Researcher: The target is a bacterial DUF3037 domain-containing protein: MHADKLYEYAVIRLVPKPEREEFFNIGVVMFSKKEKFIRVETKICPKKFALFCPELELKEIERSLDYFKKIANGDNFASPLSHLEIPERFRWLTAVRSAIIQTSRPHPGKSADLNKTFERLFAEAVL

The starting antibody Fv, numbered sequentially along each chain (H: heavy, L: light, with target residues unprefixed), is: VH: EVQLVQSGAEVKKPGSSVKVSCKASGGFISLYYISWVRQAPGQGLEWMGAILGVFGDINYAQKFQGRVTITADESTSTAYMELSSLRSEDTAVYYCARELILIPVLYYWGQGTLVTVSS VL: NFMLTQPHSVSESPGKTVTISCTRSSGNGGLIFVQWYQQRPGSAPTTVIYEGDERASGVPDRFSGSIDSSSNSASLTISGLKTEDEADYYCQSFDLSTQLFVFGGGTKLTVL

The two are predicted to dock like this:
Amino acid sequence: MHADKLYEYAVIRLVPKPEREEFFNIGVVMFSKKEKFIRVETKICPKKFALFCPELELKEIERSLDYFKKIANGDNFASPLSHLEIPERFRWLTAVRSAIIQTSRPHPGKSADLNKTFERLFAEAVL
Amino acid sequence: EVQLVQSGAEVKKPGSSVKVSCKASGGFISLYYISWVRQAPGQGLEWMGAILGVFGDINYAQKFQGRVTITADESTSTAYMELSSLRSEDTAVYYCARELILIPVLYYWGQGTLVTVSS
Amino acid sequence: NFMLTQPHSVSESPGKTVTISCTRSSGNGGLIFVQWYQQRPGSAPTTVIYEGDERASGVPDRFSGSIDSSSNSASLTISGLKTEDEADYYCQSFDLSTQLFVFGGGTKLTVL
């Protein structure tokens, strides 16, 4: 019997036309304070990107997502943001205001297996 | 390729105002932070302020607070910087620059607009 | 409220290597979002390095950037110097507490 583990997650969104309130999901970020857990994955469907984002440059989007992942993972190069504790990194990532890459509001949940829950959420929201 | 094209050089009298434009190729300038940076003759770069037009998110450097107004017009894909109460020390080249998405980096630069303030 | 200090000028021969420093004045923040800009005479600045060590699109790999957190400084290194590298170079950082960009005073690189 596994004790339930508290987590929060947000969906990462690509918003090519905010004036039309159109977006599609490109990733998930999830953390658990007690379990000292954070995980982020992204995937951009090439067909959706080509259809919805003809005026955006994929290299620029991927650069920004790589930056997002580096902050989430706490990668130890020169950025002080990567040295924040996991809850602070998650809050910063989900509160950052940008027109083109946004997140959903955080959603709380309980899970017996955080990685399995992450993979389910990712498949349901992104794939 | 992102291109930022600015309005032409201007000559102004002290006490007047100037409004410099910055037009992005490919549209959608309001989706990005646009910064304004100036450079007086023989001097370094000085940040003036920035706007994210779609959300009306505006930051000004304290030195220019009260004299600078930064706006964006999505219908023409053009950002504007207006500087009022001009003085001779406001003579400078004024640049617009577009930030990267999520990252506060002045990555793409306009060609610059010379503003000369003289009597 | 901090300043970025760069050497006023540096010079070196073609084919050699130079390093331009950028040091944060006193204060309790590190250097974050460090960029390096190149400005040739009469031209707008162009981005050569962003986020401390990432090369901008089209920038040759002989340009590199680094951050030294222990000395609160950043460096731009240009190897295999070419005469076209002669320009002014500016570092820039971001102050999270004030949300302001901070520029260094610039370094004039002469290639002789």
């Amino acid at each position: 019997m596994h004790a339930d583990k508290l987590y929060e997650y947000a969906v990462i969104r690509l918003v090519p036309k905010p004036e039309r309130e159109e977006f599609f999901n490109i990733g998930v970020v999830m953390f658990s304070k007690k379990e000292k857990f954070i995980r982020v994955e992204t995937k951009i469907c090439p067909k959706k990107f080509a259809l919805f984002c003809p005026e955006l440059e994929l290299k620029e989007i991927e650069r920004s997502l790589d930056y997002f992942k580096k902050i989430a993972n706490g990668d130890n190069f020169a950025s002080p943001l990567s040295h924040l504790e996991i809850p602070e990194r998650f809050r910063w990532l989900t509160a950052v205001r940008s027109a083109i890459i946004q997140t959903s509001r955080p959603h709380p949940g309980k899970s017996a297996d955080l990685n399995k829950t992450f993979e389910r959420l990712f498949a349901e929201a992104v794939l | 390729e992102v291109q930022l094209v600015q309005s032409g050089a201007e000559v102004k009298k002290p006490g007047s105002s100037v409004k410099v434009s910055c037009k992005a190729s490919g549209g959608f300038i309001s989706l990005y932070y646009i910064s304004w940076v100036r450079q007086a003759p023989g001097q370094g770069l000085e940040w003036m302020g920035a706007i994210l037009g779609v959300f009306g998110d505006i930051n000004y450097a304290q030195k220019f607070q009260g004299r600078v107004t930064i706006t964006a017009d999505e219908s023409t894909s053009t950002a504007y910087m207006e500087l009022s109460s001009l003085r001779s020390e406001d003579t400078a080249v004024y640049y617009c620059a577009r930030e990267l998405i999520l990252i506060p980096v002045l990555y793409y630069w306009g060609q610059g607009t010379l503003v000369t303030v003289s009597s | 409220n901090f300043m970025l200090t760069q050497p006023h000028s540096v010079s070196e021969s073609p084919g050699k290597t130079v390093t331009i420093s950028c040091t944060r004045s006193s204060g309790n923040g590190g250097l974050i979002f460090v960029q390096w800009y190149q400005q040739r005479p009469g031209s707008a600045p162009t981005t050569v390095i962003y986020e401390g060590d990432e090369r901008a699109s089209g920038v040759p790999d002989r340009f590199s950037g680094s951050i030294d957190s222990s000395s609160n400084s950043a460096s731009l290194t240009i190897s295999g110097l070419k005469t076209e590298d002669e320009a002014d170079y500016y570092c820039q950082s971001f102050d999270l507490s004030t949300q302001l960009f901070v520029f260094g005073g610039g370094t004039k690189l002469t290639v002789l």

Modeller: Every structure and binding outcome here is computed, and none is measured.

Researcher: In the first trial, is H:F55Y expected to keep, gain or lose binding?

Modeller: Likely to gain binding, and it becomes the working design. In CDR-H2, phenylalanine rests against A99. Tyrosine keeps that contact and adds a hydrogen bond to Q102, so its hydroxyl probably accounts for the gain.

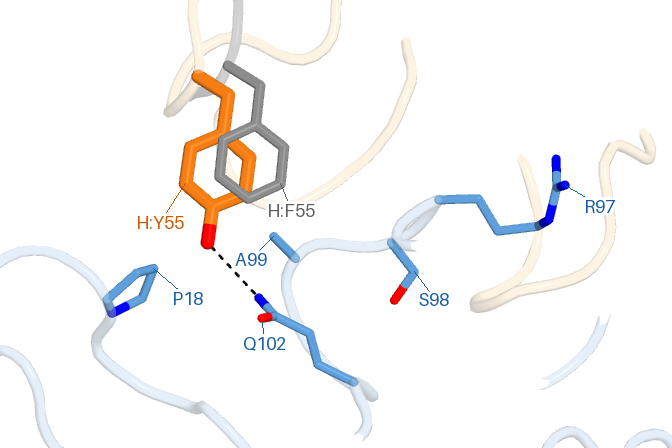
H:F55Y near A99 and Q102, with the old side chain gray, the new one orange and target residues blue. Throughout, dashed lines are the polar contacts of just the one model drawn; only those that persist from model to model count as bonds in the text.

Researcher: Rate H:I101M with L:L31D: helps, hurts, or neutral?

Modeller: Predicted to hurt, so neither is kept. In CDR-H3, methionine retains the backbone hydrogen bond to S64 but trades packing against it for I61. The CDR-L1 aspartate gains a hydrogen bond to H83, while neighbouring L:I32 loses P80 and L:F33 loses L81 and W92. Either mutation could be responsible.

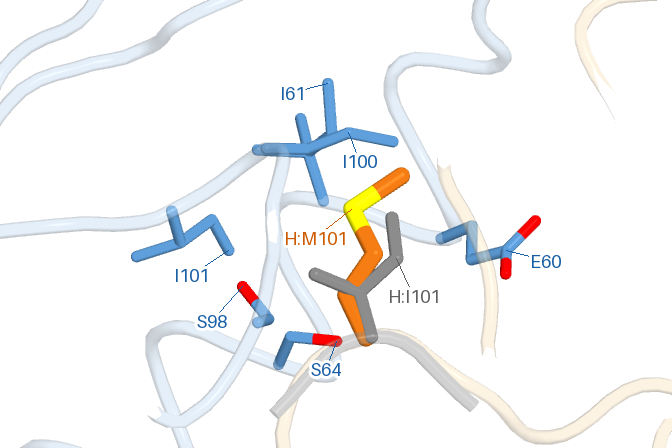
H:I101M among target residues E60, I61, S64, I100 and I101.

Researcher: Is H:R98G worth synthesizing if my goal is tighter binding?

Modeller: No, it is predicted to bind far worse, and arginine stays. This CDR-H3 residue forms a salt bridge with E60. Glycine removes the charge and may loosen the loop, though the variant yields no reliable complex to confirm either explanation.

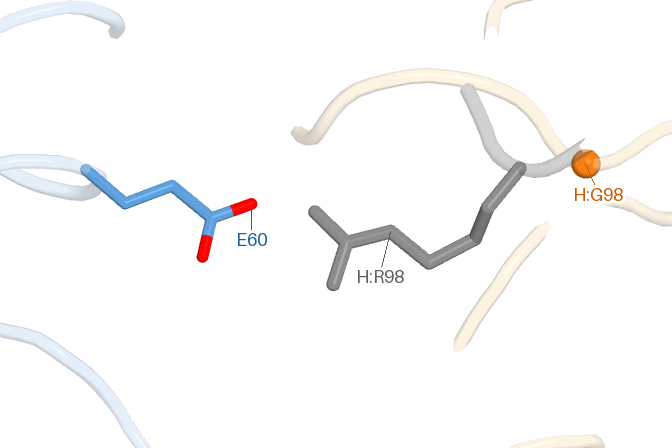
H:R98G with target residue E60.

Researcher: Does H:Y107F leave binding intact?

Modeller: Yes, predicted binding is essentially untouched, and the working design stands. Either ring at this CDR-H3 position only grazes R63, so the hydroxyl seems to contribute little.

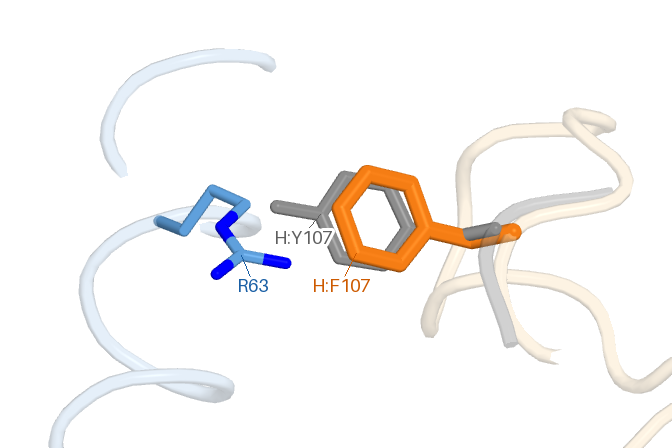
H:Y107F beside target residue R63.

Researcher: Is binding impaired by H:Y55L?

Modeller: Yes, impaired in the prediction, so tyrosine stays. Leucine still meets A99, and H:L52 picks up S98, but the hydrogen bond to Q102 disappears. Phenylalanine and leucine both trail tyrosine, which suggests that this bond matters.

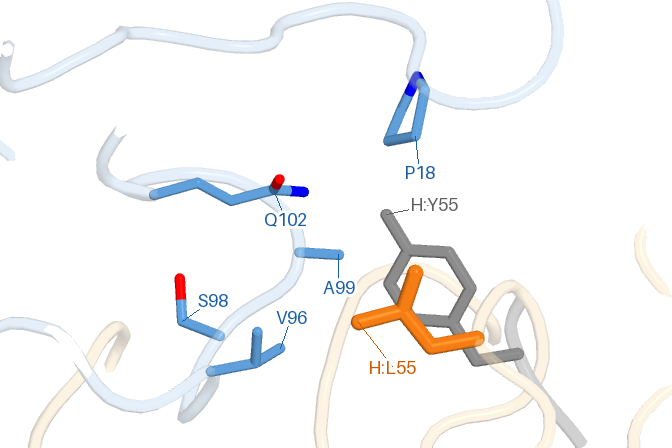
H:Y55L near target residues S98, A99 and Q102.

Researcher: Should I expect H:Y32F with H:Y55V to keep, gain or lose binding?

Modeller: Expect a large loss, and neither is carried forward. In the working design, H:Y32 of CDR-H1 lies against target I100, and H:Y55 supplies the Q102 bond, which valine cannot make. The variant cannot be placed on the target with confidence, and each mutation's share of the loss is unknown.

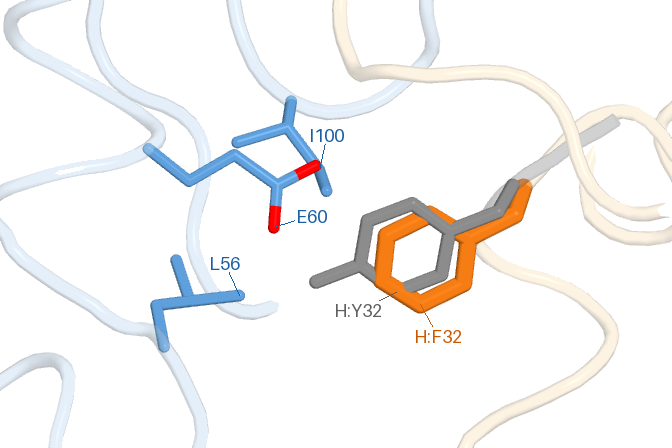
H:Y32F with target residues L56, E60 and I100.

Researcher: Does H:Y108F help, hurt, or make no difference?

Modeller: It is computed to be neutral and is left out. This CDR-H3 tyrosine only brushes E60 and R63, and phenylalanine makes no lasting contact, so there is apparently little to lose.

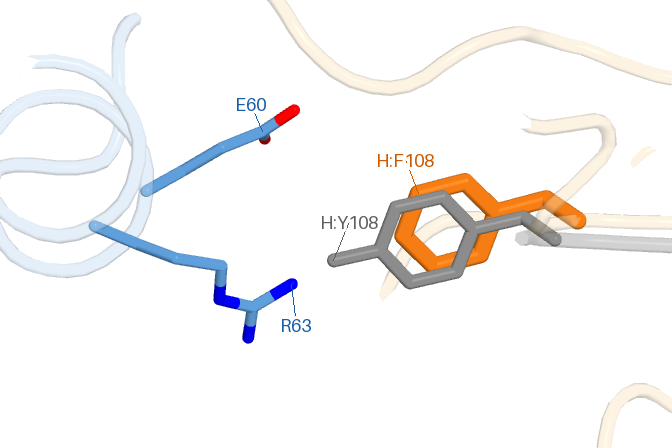
H:Y108F near target residues E60 and R63.

Researcher: For tighter binding, is L:L96F worth making?

Modeller: Yes, likely worth it: the predicted gain is large, and it joins the working design. In CDR-L3, leucine hardly reaches W92, whereas phenylalanine settles against P80 and L81. H:L102 also gains Y67, W92 and R97, while L:F33 gives up Y67, L81 and W92. The larger ring plausibly suits this hydrophobic patch better, though the surrounding rearrangement may contribute.

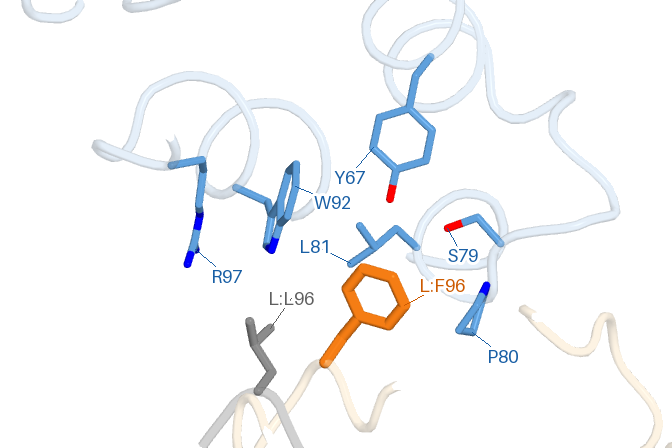
L:L96F near target residues P80, L81 and W92.

Researcher: Does H:L31N together with L:L31N leave binding intact?

Modeller: Yes, and it improves predicted binding, so both enter the working design. In CDR-H1, asparagine touches P18 and I100 just as leucine does. In CDR-L1, leucine has no stable contact, but asparagine hydrogen-bonds to N76, H83 and the F77 backbone, and nestles against F77, A78, S79 and H83. Elsewhere, L:E51 gains a salt bridge with K70. An amide suits those polar partners, but this trial cannot assign the credit to either mutation.

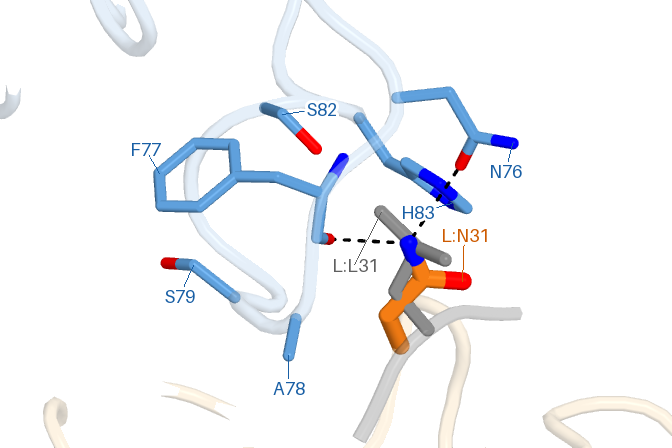
L:L31N beside target residues N76, F77, A78, S79 and H83.

Researcher: Is binding impaired by H:I101L?

Modeller: Yes, modelled binding is weaker, so isoleucine stays. Leucine retains E60, I100 and the backbone hydrogen bond to S64, but no longer packs against S64 or target I101. Since the two side chains are isomers, the site appears to select for shape as well as hydrophobicity.

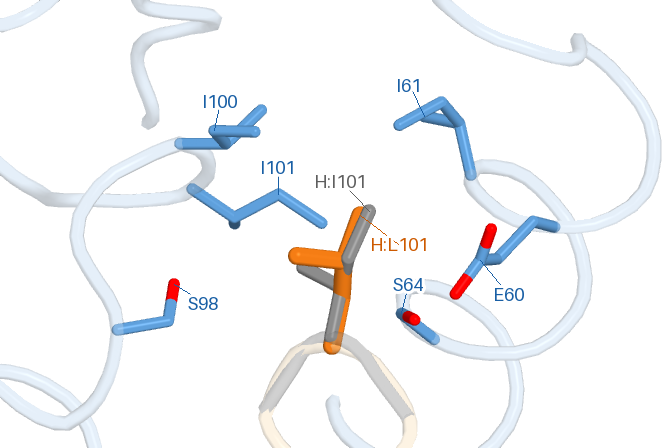
H:I101L among target residues E60, S64, I100 and I101.

Researcher: Is L:G30T expected to keep, gain or lose binding?

Modeller: Likely to keep it, and the working design is unchanged. Glycine in CDR-L1 skims P80 and H83, while threonine sits against both, and L:N31 adds hydrogen bonds to S82 and H83. The contacts do not explain why no gain follows.

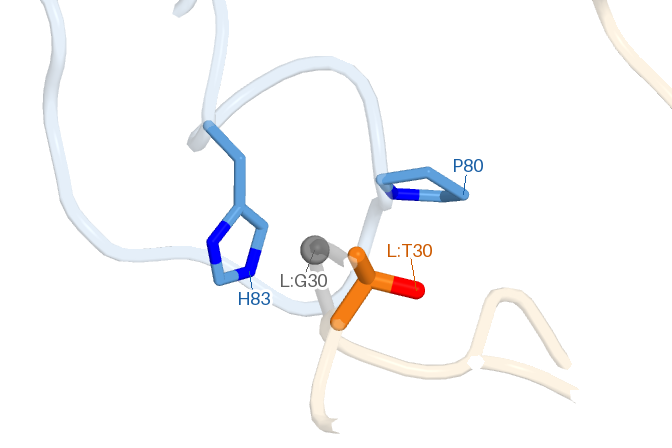
L:G30T beside target residues P80 and H83.

Researcher: Rate H:N31W: helps, hurts, or neutral?

Modeller: Neutral in the prediction, so asparagine stays. Tryptophan keeps P18 and I100, reaches K17, E19, E55 and L56, and hydrogen-bonds to E19. However, H:Y32 loses its contact with I100, which may offset the wider coverage.

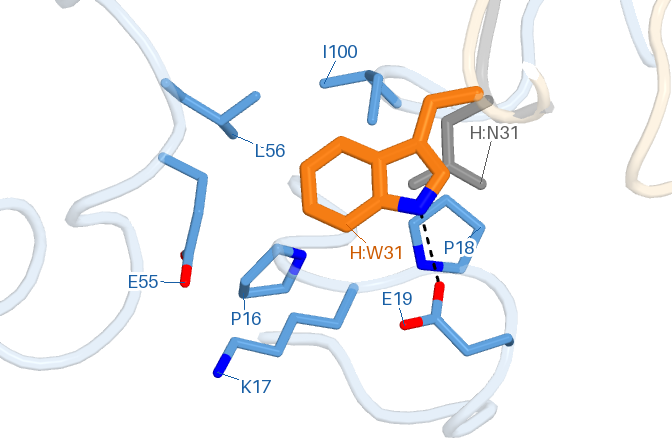
H:N31W among target residues K17, P18, E19, E55, L56 and I100.

Researcher: Would L:N31G be worth synthesizing for tighter binding?

Modeller: Probably not; predicted binding looks unchanged, and it is not adopted. Asparagine's network gives way to a backbone hydrogen bond to H83, while H:I103 gains S64. That network therefore seems dispensable. The earlier paired gain might instead reflect removal of the light-chain leucine, or the heavy-chain mutation.

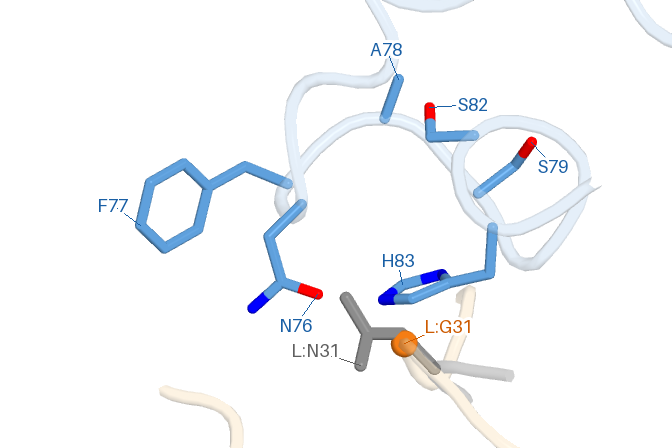
L:N31G beside target residues N76, F77, S79 and H83.

Researcher: Does H:I101D with L:F96W leave binding intact?

Modeller: No, it severely impairs predicted binding, and both are dropped. No trustworthy pose emerges, so the reasons are conjecture. Aspartate would put a negative charge where isoleucine meets the target's acidic E60 and nonpolar I100 and I101. Tryptophan might be too bulky for phenylalanine's place, which in the working design lies against P80, L81 and W92.

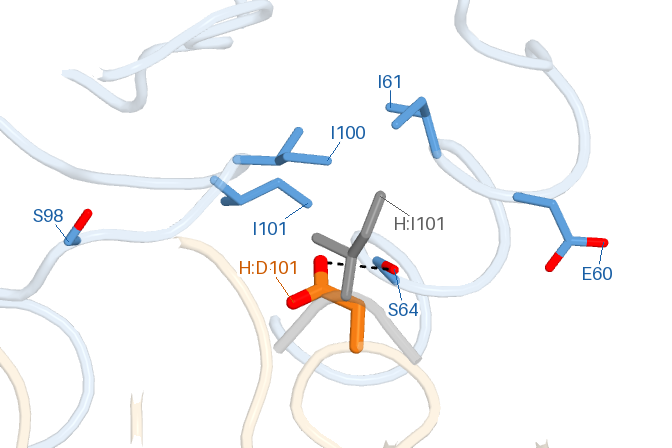
H:I101D with target residues E60, S64, I100 and I101.

Researcher: Is binding impaired by H:F28E with L:E54W?

Modeller: No, it is predicted to be preserved, and the working design stands. In CDR-H1, phenylalanine has only glancing contact with K17, E19 and E55, and glutamate only with E55. In CDR-L2, tryptophan exchanges a faint K70 contact for packing against R63, while L:E51 picks up F77. Both positions look peripheral, although opposing effects could cancel.

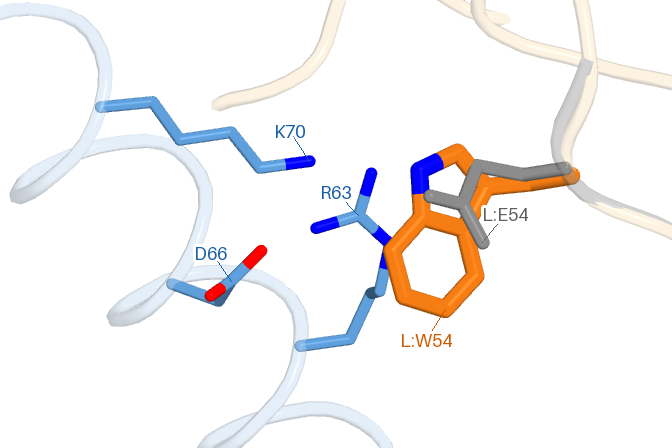
L:E54W near target residues R63, D66 and K70.

Researcher: On the present working design, should H:Y107F keep, gain or lose binding?

Modeller: It is expected to keep it, as before, and tyrosine stays. The marginal contact with R63 fades with phenylalanine, at no apparent cost.

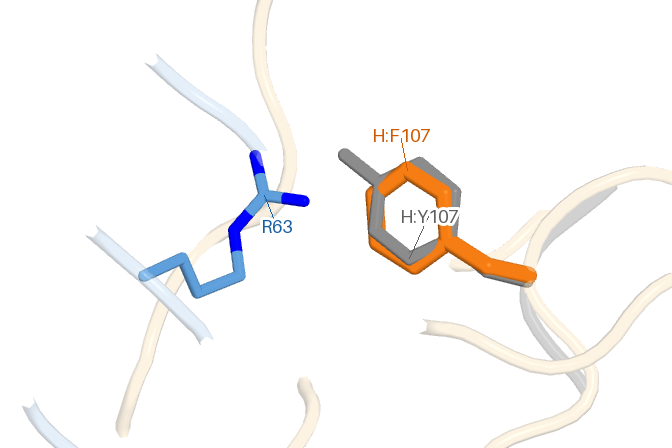
H:Y107F with target residue R63.

Researcher: Which design is best overall?

Modeller: The one carrying H:L31N, H:F55Y, L:L31N and L:L96F, predicted to bind far better than the start: VH: EVQLVQSGAEVKKPGSSVKVSCKASGGFISNYYISWVRQAPGQGLEWMGAILGVYGDINYAQKFQGRVTITADESTSTAYMELSSLRSEDTAVYYCARELILIPVLYYWGQGTLVTVSS VL: NFMLTQPHSVSESPGKTVTISCTRSSGNGGNIFVQWYQQRPGSAPTTVIYEGDERASGVPDRFSGSIDSSSNSASLTISGLKTEDEADYYCQSFDFSTQLFVFGGGTKLTVL

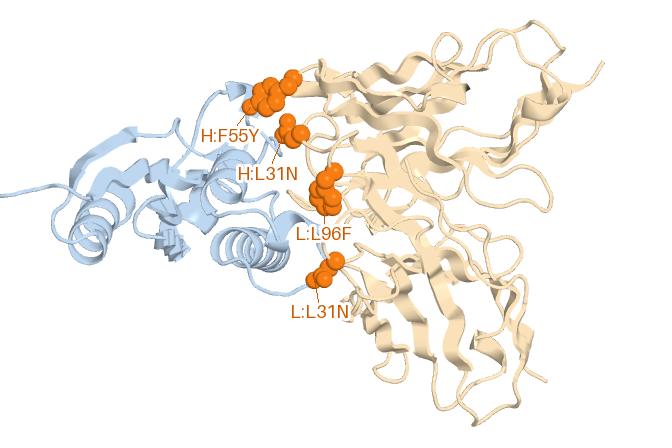
The whole final complex, with the target pale blue, the binder pale orange and side chains that differ from the start as orange spheres.

Researcher: What does this target want from a binder?

Modeller: The predictions favor tyrosine at H:55 to cover A99 and bond to Q102, arginine at H:98 to pair with E60, isoleucine at H:101 to fit target S64, I100 and I101, and phenylalanine at L:96 against P80, L81 and W92. Nonpolar H:L100, H:L102 and H:I103 line the helix around R63 and Y67, though no trial varies them. Asparagines at H:31 and L:31 are favored over the pair of leucines, yet each can be replaced without an evident penalty.

The predictions argue against stripping the side chain from H:98, giving up the hydroxyl-bearing ring at H:55, or reshaping H:101, and probably against placing an acid there. They also show no clear reward for extra contacts at L:30 or H:31, so a good fit at the central positions appears to matter more than a larger footprint.